User: What is the target, and where does the binder sit?

Advisor: The target is a DUF3240 domain-containing protein from Halothiobacillus, possibly just one domain of it. The site spans acidic helical surfaces, a small hydrophobic patch and an adjoining loop. All structures and binding effects here are model predictions, so experiments might show something different.

User: Here is the target: MTPNAVRLDLISPRELEADLTDWLTEHQPEAPLLVTHVNGHNDASRPMTIAEQVAGTLPLIRLSLTTNEETARRLLASLATDYAGSGVRWSMWPVETGRV

And the starting 75-residue minibinder: SLVEEIEELAGNPEEAAEIARRNFEEIIREILGEEGARELEKEPLIIRVLRNKAENGHAEAMVRMLERFKRRLAQ

A model of the two together, with the target as the first chain:
Amino acid sequence: MTPNAVRLDLISPRELEADLTDWLTEHQPEAPLLVTHVNGHNDASRPMTIAEQVAGTLPLIRLSLTTNEETARRLLASLATDYAGSGVRWSMWPVETGRV
Amino acid sequence: SLVEEIEELAGNPEEAAEIARRNFEEIIREILGEEGARELEKEPLIIRVLRNKAENGHAEAMVRMLERFKRRLAQ
């Protein structure tokens, strides 16, 4: 049972998937990581290519992990430094979590 | 090497960032070689993230990111 458990989502341009996944593993080697490929609408994370402008979407990924709030806050501070200007966004919310 | 010079200035983040920015392309060529640097030129978002690391004095993180890129090219 993790007290003060939070779900942390990172939304990133797809080009950064490999590097951001490795970065997360370096910072949180024990935390399971979920990766979801998504298409962003009305997203301004980076300039769109001509093909993306025609399609009307930006290829993105969502990286999700569950941890405690203190750890998540430290991770976000490192993210802000290491990925400034990258277009990576984050959301965090409290969760009740468990395993069967 | 340029990586060693930047690491010796790790205690001075503003100076390290300035030196890393000034030598940015040389560091890339040192790690990736000429062919790897050409492949990196095709990735503007990765270049932007690398520049931000250099400007914030995180030269070791920049080196690790370049090494990850190098490994992906070898595959």

How do they meet?

Advisor: Binder helix 4 lies against the target's P13, E15, L16 and residues D82 through S86. Helix 5 faces the target's A18, D19, D22 and E26. Each step makes substitutions in the best binder so far, the parent, and is compared with it.

User: Binder L45 packs against target P13, E15, L16 and S86, while N52 touches A84 and hydrogen-bonds to its backbone. What is the expected effect of L45E with N52S?

Advisor: They are expected to diminish binding, and no reliable pose emerges. Glutamate probably suits a hydrophobic patch beside the target's acidic E15 poorly, though N52S may contribute.

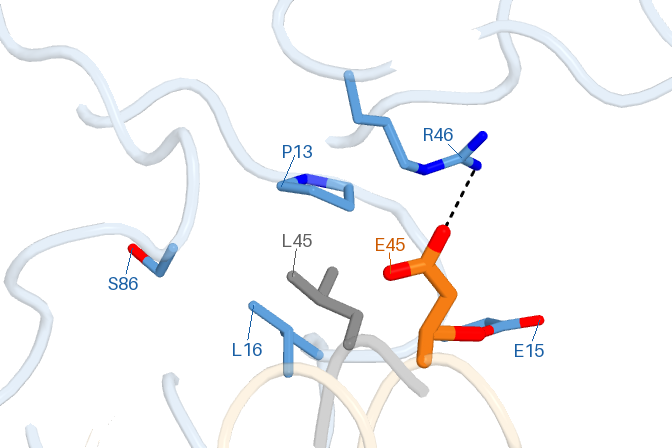
L45E near target P13, E15, L16 and S86, with the old side chain gray, the new one orange and target residues blue. Here and below, any dashes link polar atoms that lie close in one sampled model; some don't hold up in repeat predictions, and the text doesn't count them.

User: Binder V49 rests on target L16, Y83 and S86, and R71 has no steady contact. Does V49R with R71L help or hurt?

Advisor: The pair is predicted to hurt badly, leaving the pose uncertain. A long, charged arginine may not fit valine's hydrophobic seat, but the two effects cannot be separated.

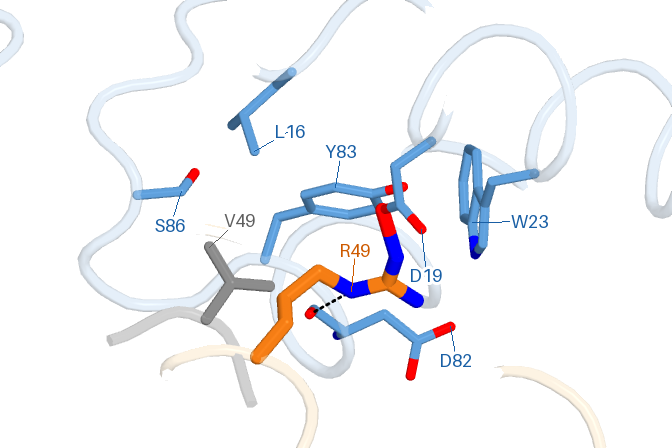
V49R near target L16, Y83 and S86.

User: Which way does binding move with N52H alone, replacing the asparagine that bonds to target A84?

Advisor: Predicted binding stays about flat, so the parent stands. Histidine keeps the backbone bond and adds contact with target G85, while binder V49 loses Y83. These may offset each other.

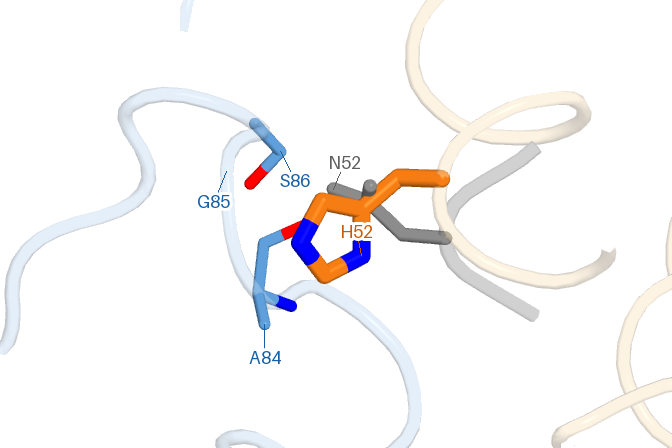
N52H beside target A84, G85 and S86.

User: Binder R72 packs against target A18. Does R72N raise, lower or preserve binding?

Advisor: It raises predicted binding greatly and becomes the parent. N72 itself has no steady contact. Elsewhere, binder N52 gains a bond to the target's D82 backbone and K53 a salt bridge to D19, while K53's backbone bond and some packing by V49 and H58 disappear. Removing the long arginine may let the binder settle differently.

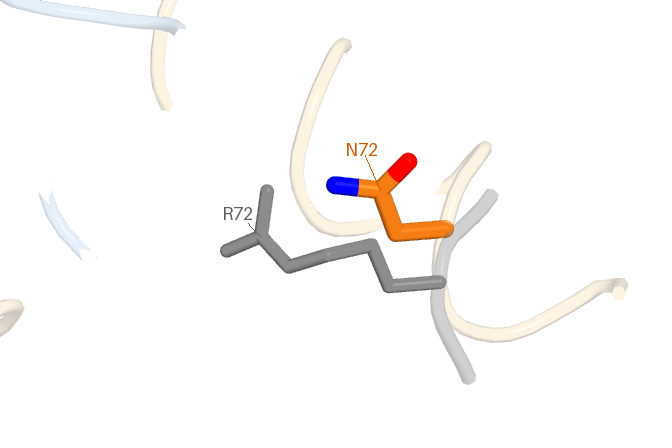
R72N, with the old binder laid onto the new pose and no target residue close enough to draw.

User: Binder R48 bonds to the backbone of target G85. K53 forms salt bridges with D19 and D82 and a hydrogen bond to Y83. Would R48E with K53Q be preferred over the parent?

Advisor: No, neither is predicted to bind appreciably better, and the parent stays. The pose shifts: E48 only grazes target G85, and Q53 bonds to D82's backbone. New packing by binder H58 and A61 may make up for the lost salt bridges.

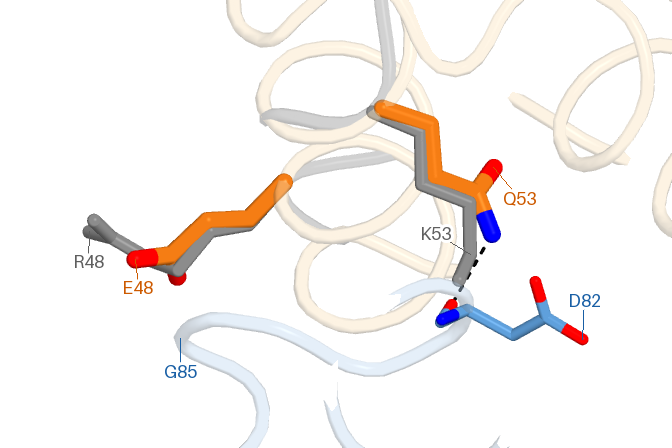
K53Q and R48E near target D82 and G85, with the old binder laid onto the new pose.

User: Binder V49 now touches target L16 and Y83. What should I expect from V49I?

Advisor: It is expected to weaken binding. Isoleucine keeps both contacts and adds target S86, so the contacts do not explain the loss.

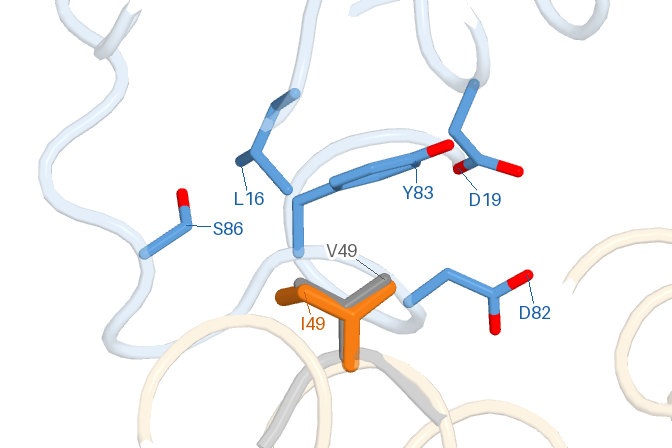
V49I among target L16, Y83 and S86.

User: Binder H58, in a loop, touches and hydrogen-bonds to target D82. How do you rate H58E?

Advisor: It hurts greatly in the prediction. Glutamate puts a negative charge next to the target's D82, and repulsion is the likely cause. Binder K53 and N56 also lose contacts in that area.

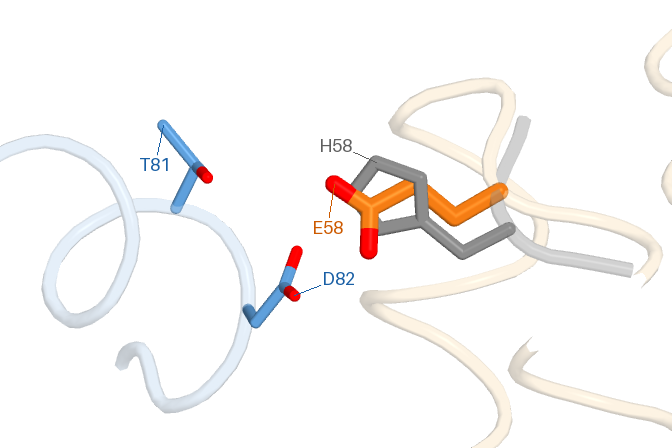
H58E beside target T81 and D82.

User: Binder E43 sits near the like-charged target E15, and K53 still engages D19, D82 and Y83. Where does binding go with E43Q and K53N?

Advisor: Upward, by prediction, and both enter the parent. In a shifted pose, Q43 only brushes target E15, N53 bonds to D82's backbone, and binder H58 bonds to T81's backbone. Relieved repulsion or the new seating could be responsible, and neither substitution is tested alone.

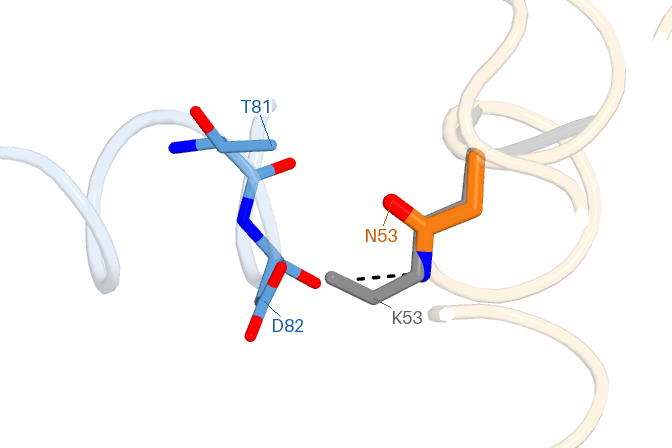
K53N near target T81 and D82, with the old binder laid onto the new pose.

User: Binder Q43 has that light contact with target E15, and R64 has no steady partner. Consider Q43R with R64Y: is binding raised or lowered?

Advisor: Predicted binding is sharply lowered, with no dependable pose. The earlier contacts offer little explanation. Losing R64's charge near an acidic surface might matter, as might added bulk.

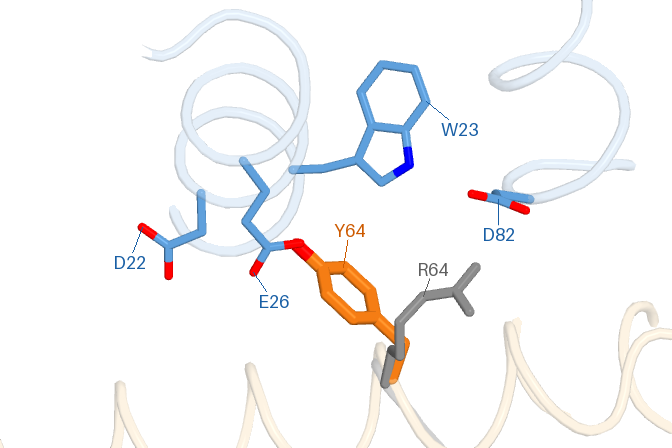
R64Y near target D22, W23, E26 and D82, with the variant laid onto the parent's pose.

User: Binder A17, in helix 2, makes no steady target contact, and V49 now touches target Y83 and S86. Would A17G with V49I be preferred?

Advisor: Yes, it is predicted to bind better and becomes the parent. I49 reaches target L16 as well as Y83 and S86, while G17 has no steady contact. Since V49I alone fares worse in an earlier parent, the gain may depend on the shifted pose, on A17G, or on both.

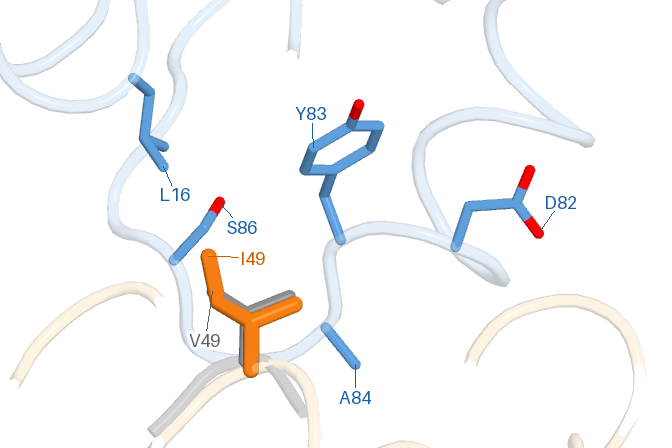
V49I near target L16, Y83 and S86.

User: With binder I49 spanning target L16, Y83 and S86, what is expected of I49T?

Advisor: It is expected to diminish binding. Threonine keeps target Y83 and S86 but loses L16. In this parent, a smaller, more polar side chain probably covers the patch less well.

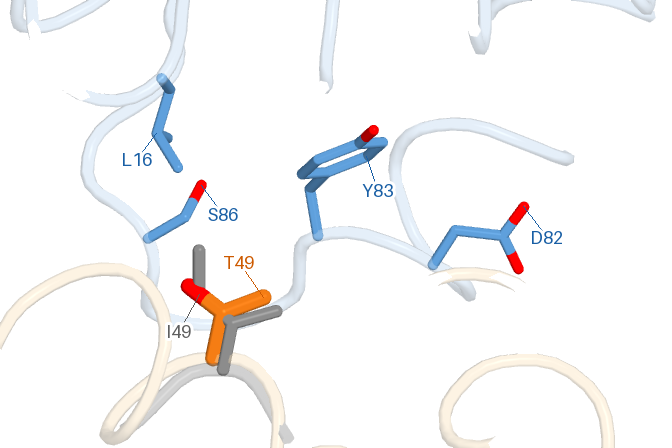
I49T near target L16, Y83 and S86.

User: Binder R68 forms salt bridges with target D19 and E26, packs against D22, W23 and E26, and hydrogen-bonds to Y83. Q43 just brushes E15. Does Q43W with R68L help or hurt?

Advisor: It is predicted to hurt severely, and the binder has no trustworthy placement. Leucine cannot supply arginine's salt bridges or hydrogen bond, a likely cause, although the bulky tryptophan may also interfere.

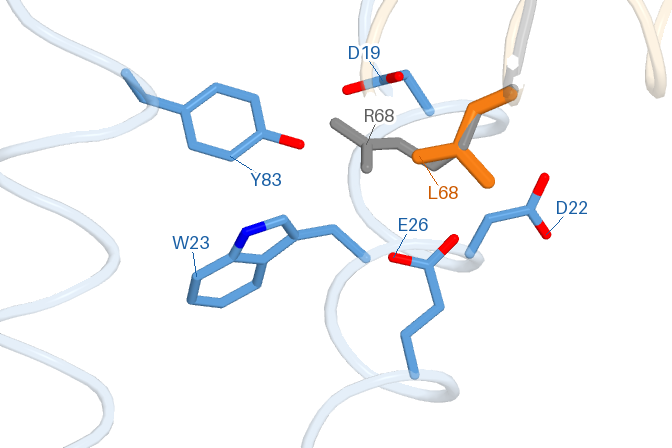
R68L near target D19, W23 and E26, with the variant laid onto the parent's pose.

User: Which direction does binding take with R48Y and R68I, replacing the arginine bonded to target G85 and the one bridging D19 and E26?

Advisor: Steeply downward in the prediction, without a reliable pose. Isoleucine would leave those target acids without their partner, though R48Y may share the blame.

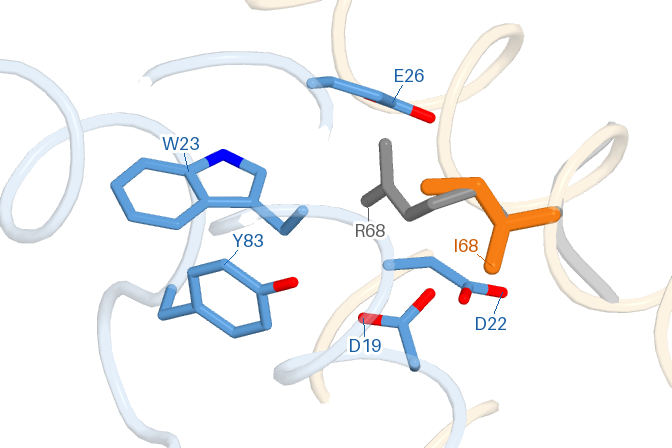
R68I near target D19, E26 and Y83, with the variant laid onto the parent's pose.

User: Binder N52 bonds to the backbone of target A84. Does N52L raise, lower or preserve binding?

Advisor: It roughly preserves predicted binding, and the parent is kept. Leucine loses the bond and only skims target A84 and G85, suggesting that this bond contributes little.

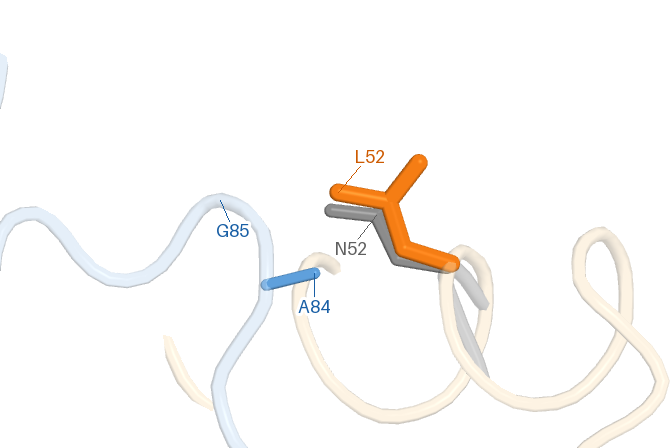
N52L beside target A84 and G85.

User: Would N52F with R68W be preferred, putting aromatics in place of the binder residues that contact target A84 and the D19 and E26 pair?

Advisor: No, the parent is predicted to bind far better, and the variant's pose is uncertain. Position 52 tolerates histidine and leucine, so suspicion falls on the uncharged tryptophan at 68, although phenylalanine is not tested alone.

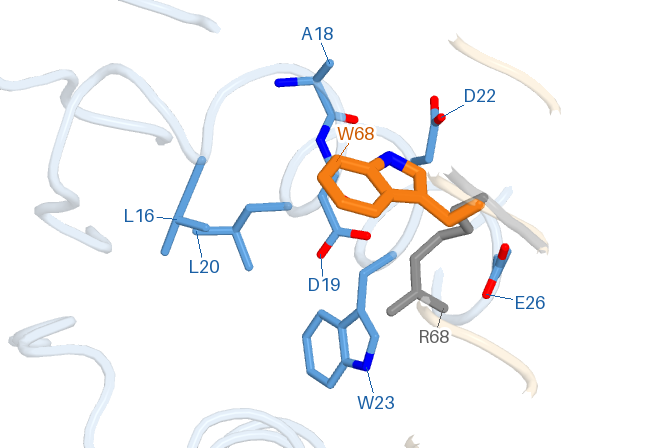
R68W near target D19, D22, W23 and E26, with the variant laid onto the parent's pose.

User: Binder I49 packs against target L16, Y83 and S86, and N72 now hydrogen-bonds to D22. What is the expected effect of I49L with N72H?

Advisor: Binding is expected to fall greatly, and no convincing pose forms. Leucine branches differently from isoleucine, and histidine is bulkier than asparagine. Either could spoil the fit.

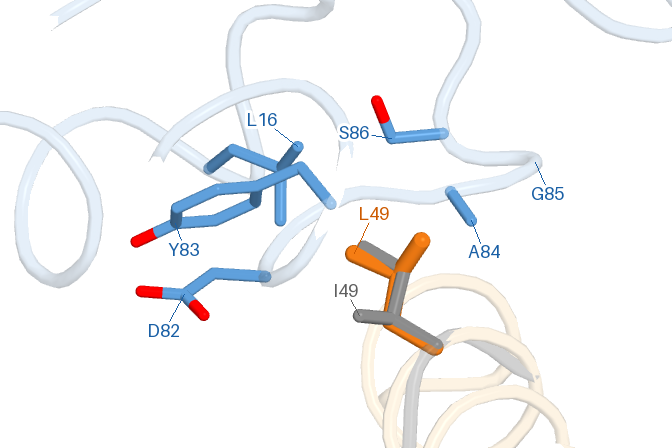
I49L near target L16, Y83 and S86, with the variant laid onto the parent's pose.

User: Binder L45 covers target P13, E15, L16 and S86, while R68 bridges D19 and E26. How do L45N and R68H rate?

Advisor: They are predicted to hurt heavily, leaving the placement unresolved. Asparagine is polar and histidine is short and mostly neutral, so the pair may weaken both the hydrophobic and the charged contacts.

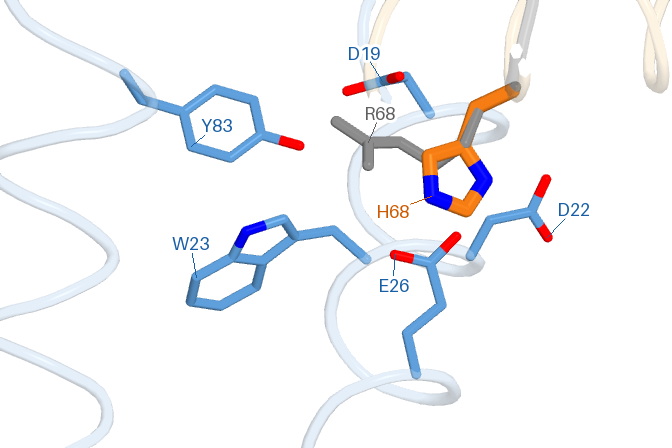
R68H near target D19, D22 and E26, with the variant laid onto the parent's pose.

User: And which way with R48Q and R68S, changing the binder's partners for target G85 and for D19 and E26?

Advisor: Far downward, as modelled. Q48 keeps the bond to target G85, whereas S68 retains none of arginine's salt bridges and only hydrogen-bonds to D22. Binder R64 picks up target E26, apparently without compensating. This points to R68 as the more costly loss.

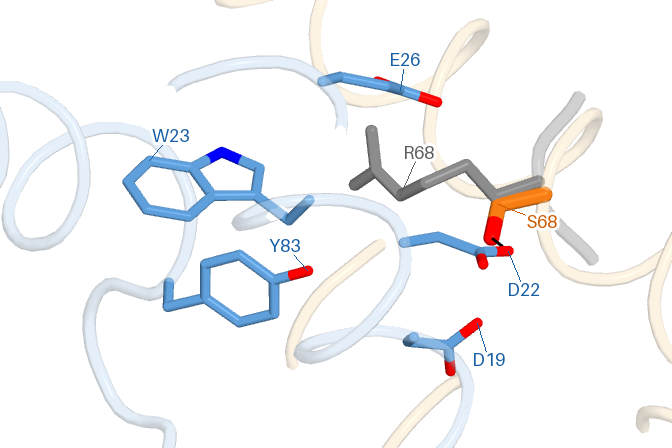
R68S near target D19, D22, E26 and Y83.

User: Binder Q43 grazes target E15, and N72 bonds to D22. Does Q43L with N72L raise, lower or preserve binding?

Advisor: It lowers predicted binding. L43 packs against target E15 and L72 against A18, but the bond to D22 goes, as does binder R48's bond to G85. The added packing seems a poor trade for those polar contacts.

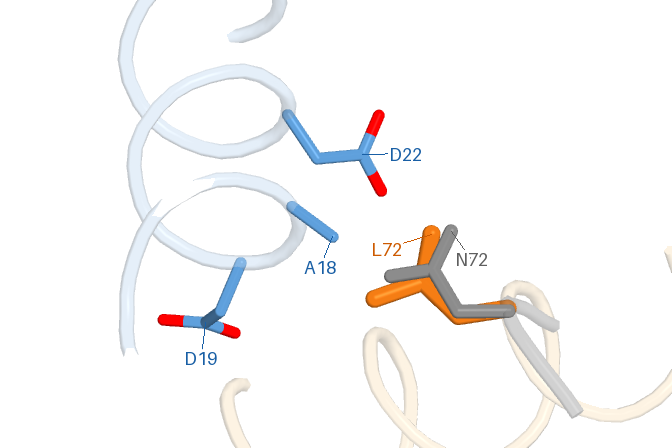
N72L near target A18, D19 and D22.

User: Which design comes out best overall?

Advisor: The one carrying A17G, E43Q, V49I, K53N and R72N. It has a confidently modelled interface and is predicted to bind far better than the start.

Its sequence is: SLVEEIEELAGNPEEAGEIARRNFEEIIREILGEEGARELEKQPLIIRILRNNAENGHAEAMVRMLERFKRNLAQ

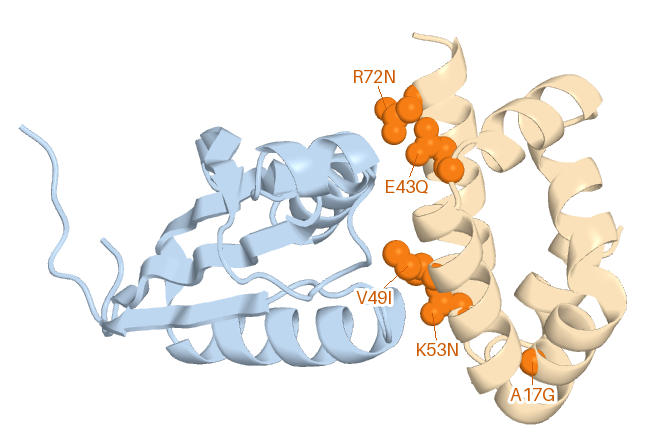
The whole final complex, with the target pale blue, the binder pale orange and side chains that differ from the start as orange spheres.

User: So what does this target want from a binder?

Advisor: The predictions favor hydrophobic packing at binder positions 45 and 49, over the target's P13, L16 and Y83. Leucine holds 45, and isoleucine suits 49 in the final setting. They also favor arginine at 68, bridging target D19 and E26, with binder R71 pairing with D22 and E26 alongside. Every variant lacking R68 fares far worse, though each carries a second substitution.

Around that core, the favored design has asparagine at binder 72 for target D22, asparagine at 53 and histidine at 58 for the D82 and T81 backbone, and neutral glutamine at 43. Position 52 is comparatively tolerant, and 48 may be too.

The predictions argue against an acid beside target D82, polar or charged replacements at binder 45 and 49, and giving up the positive charge at 68.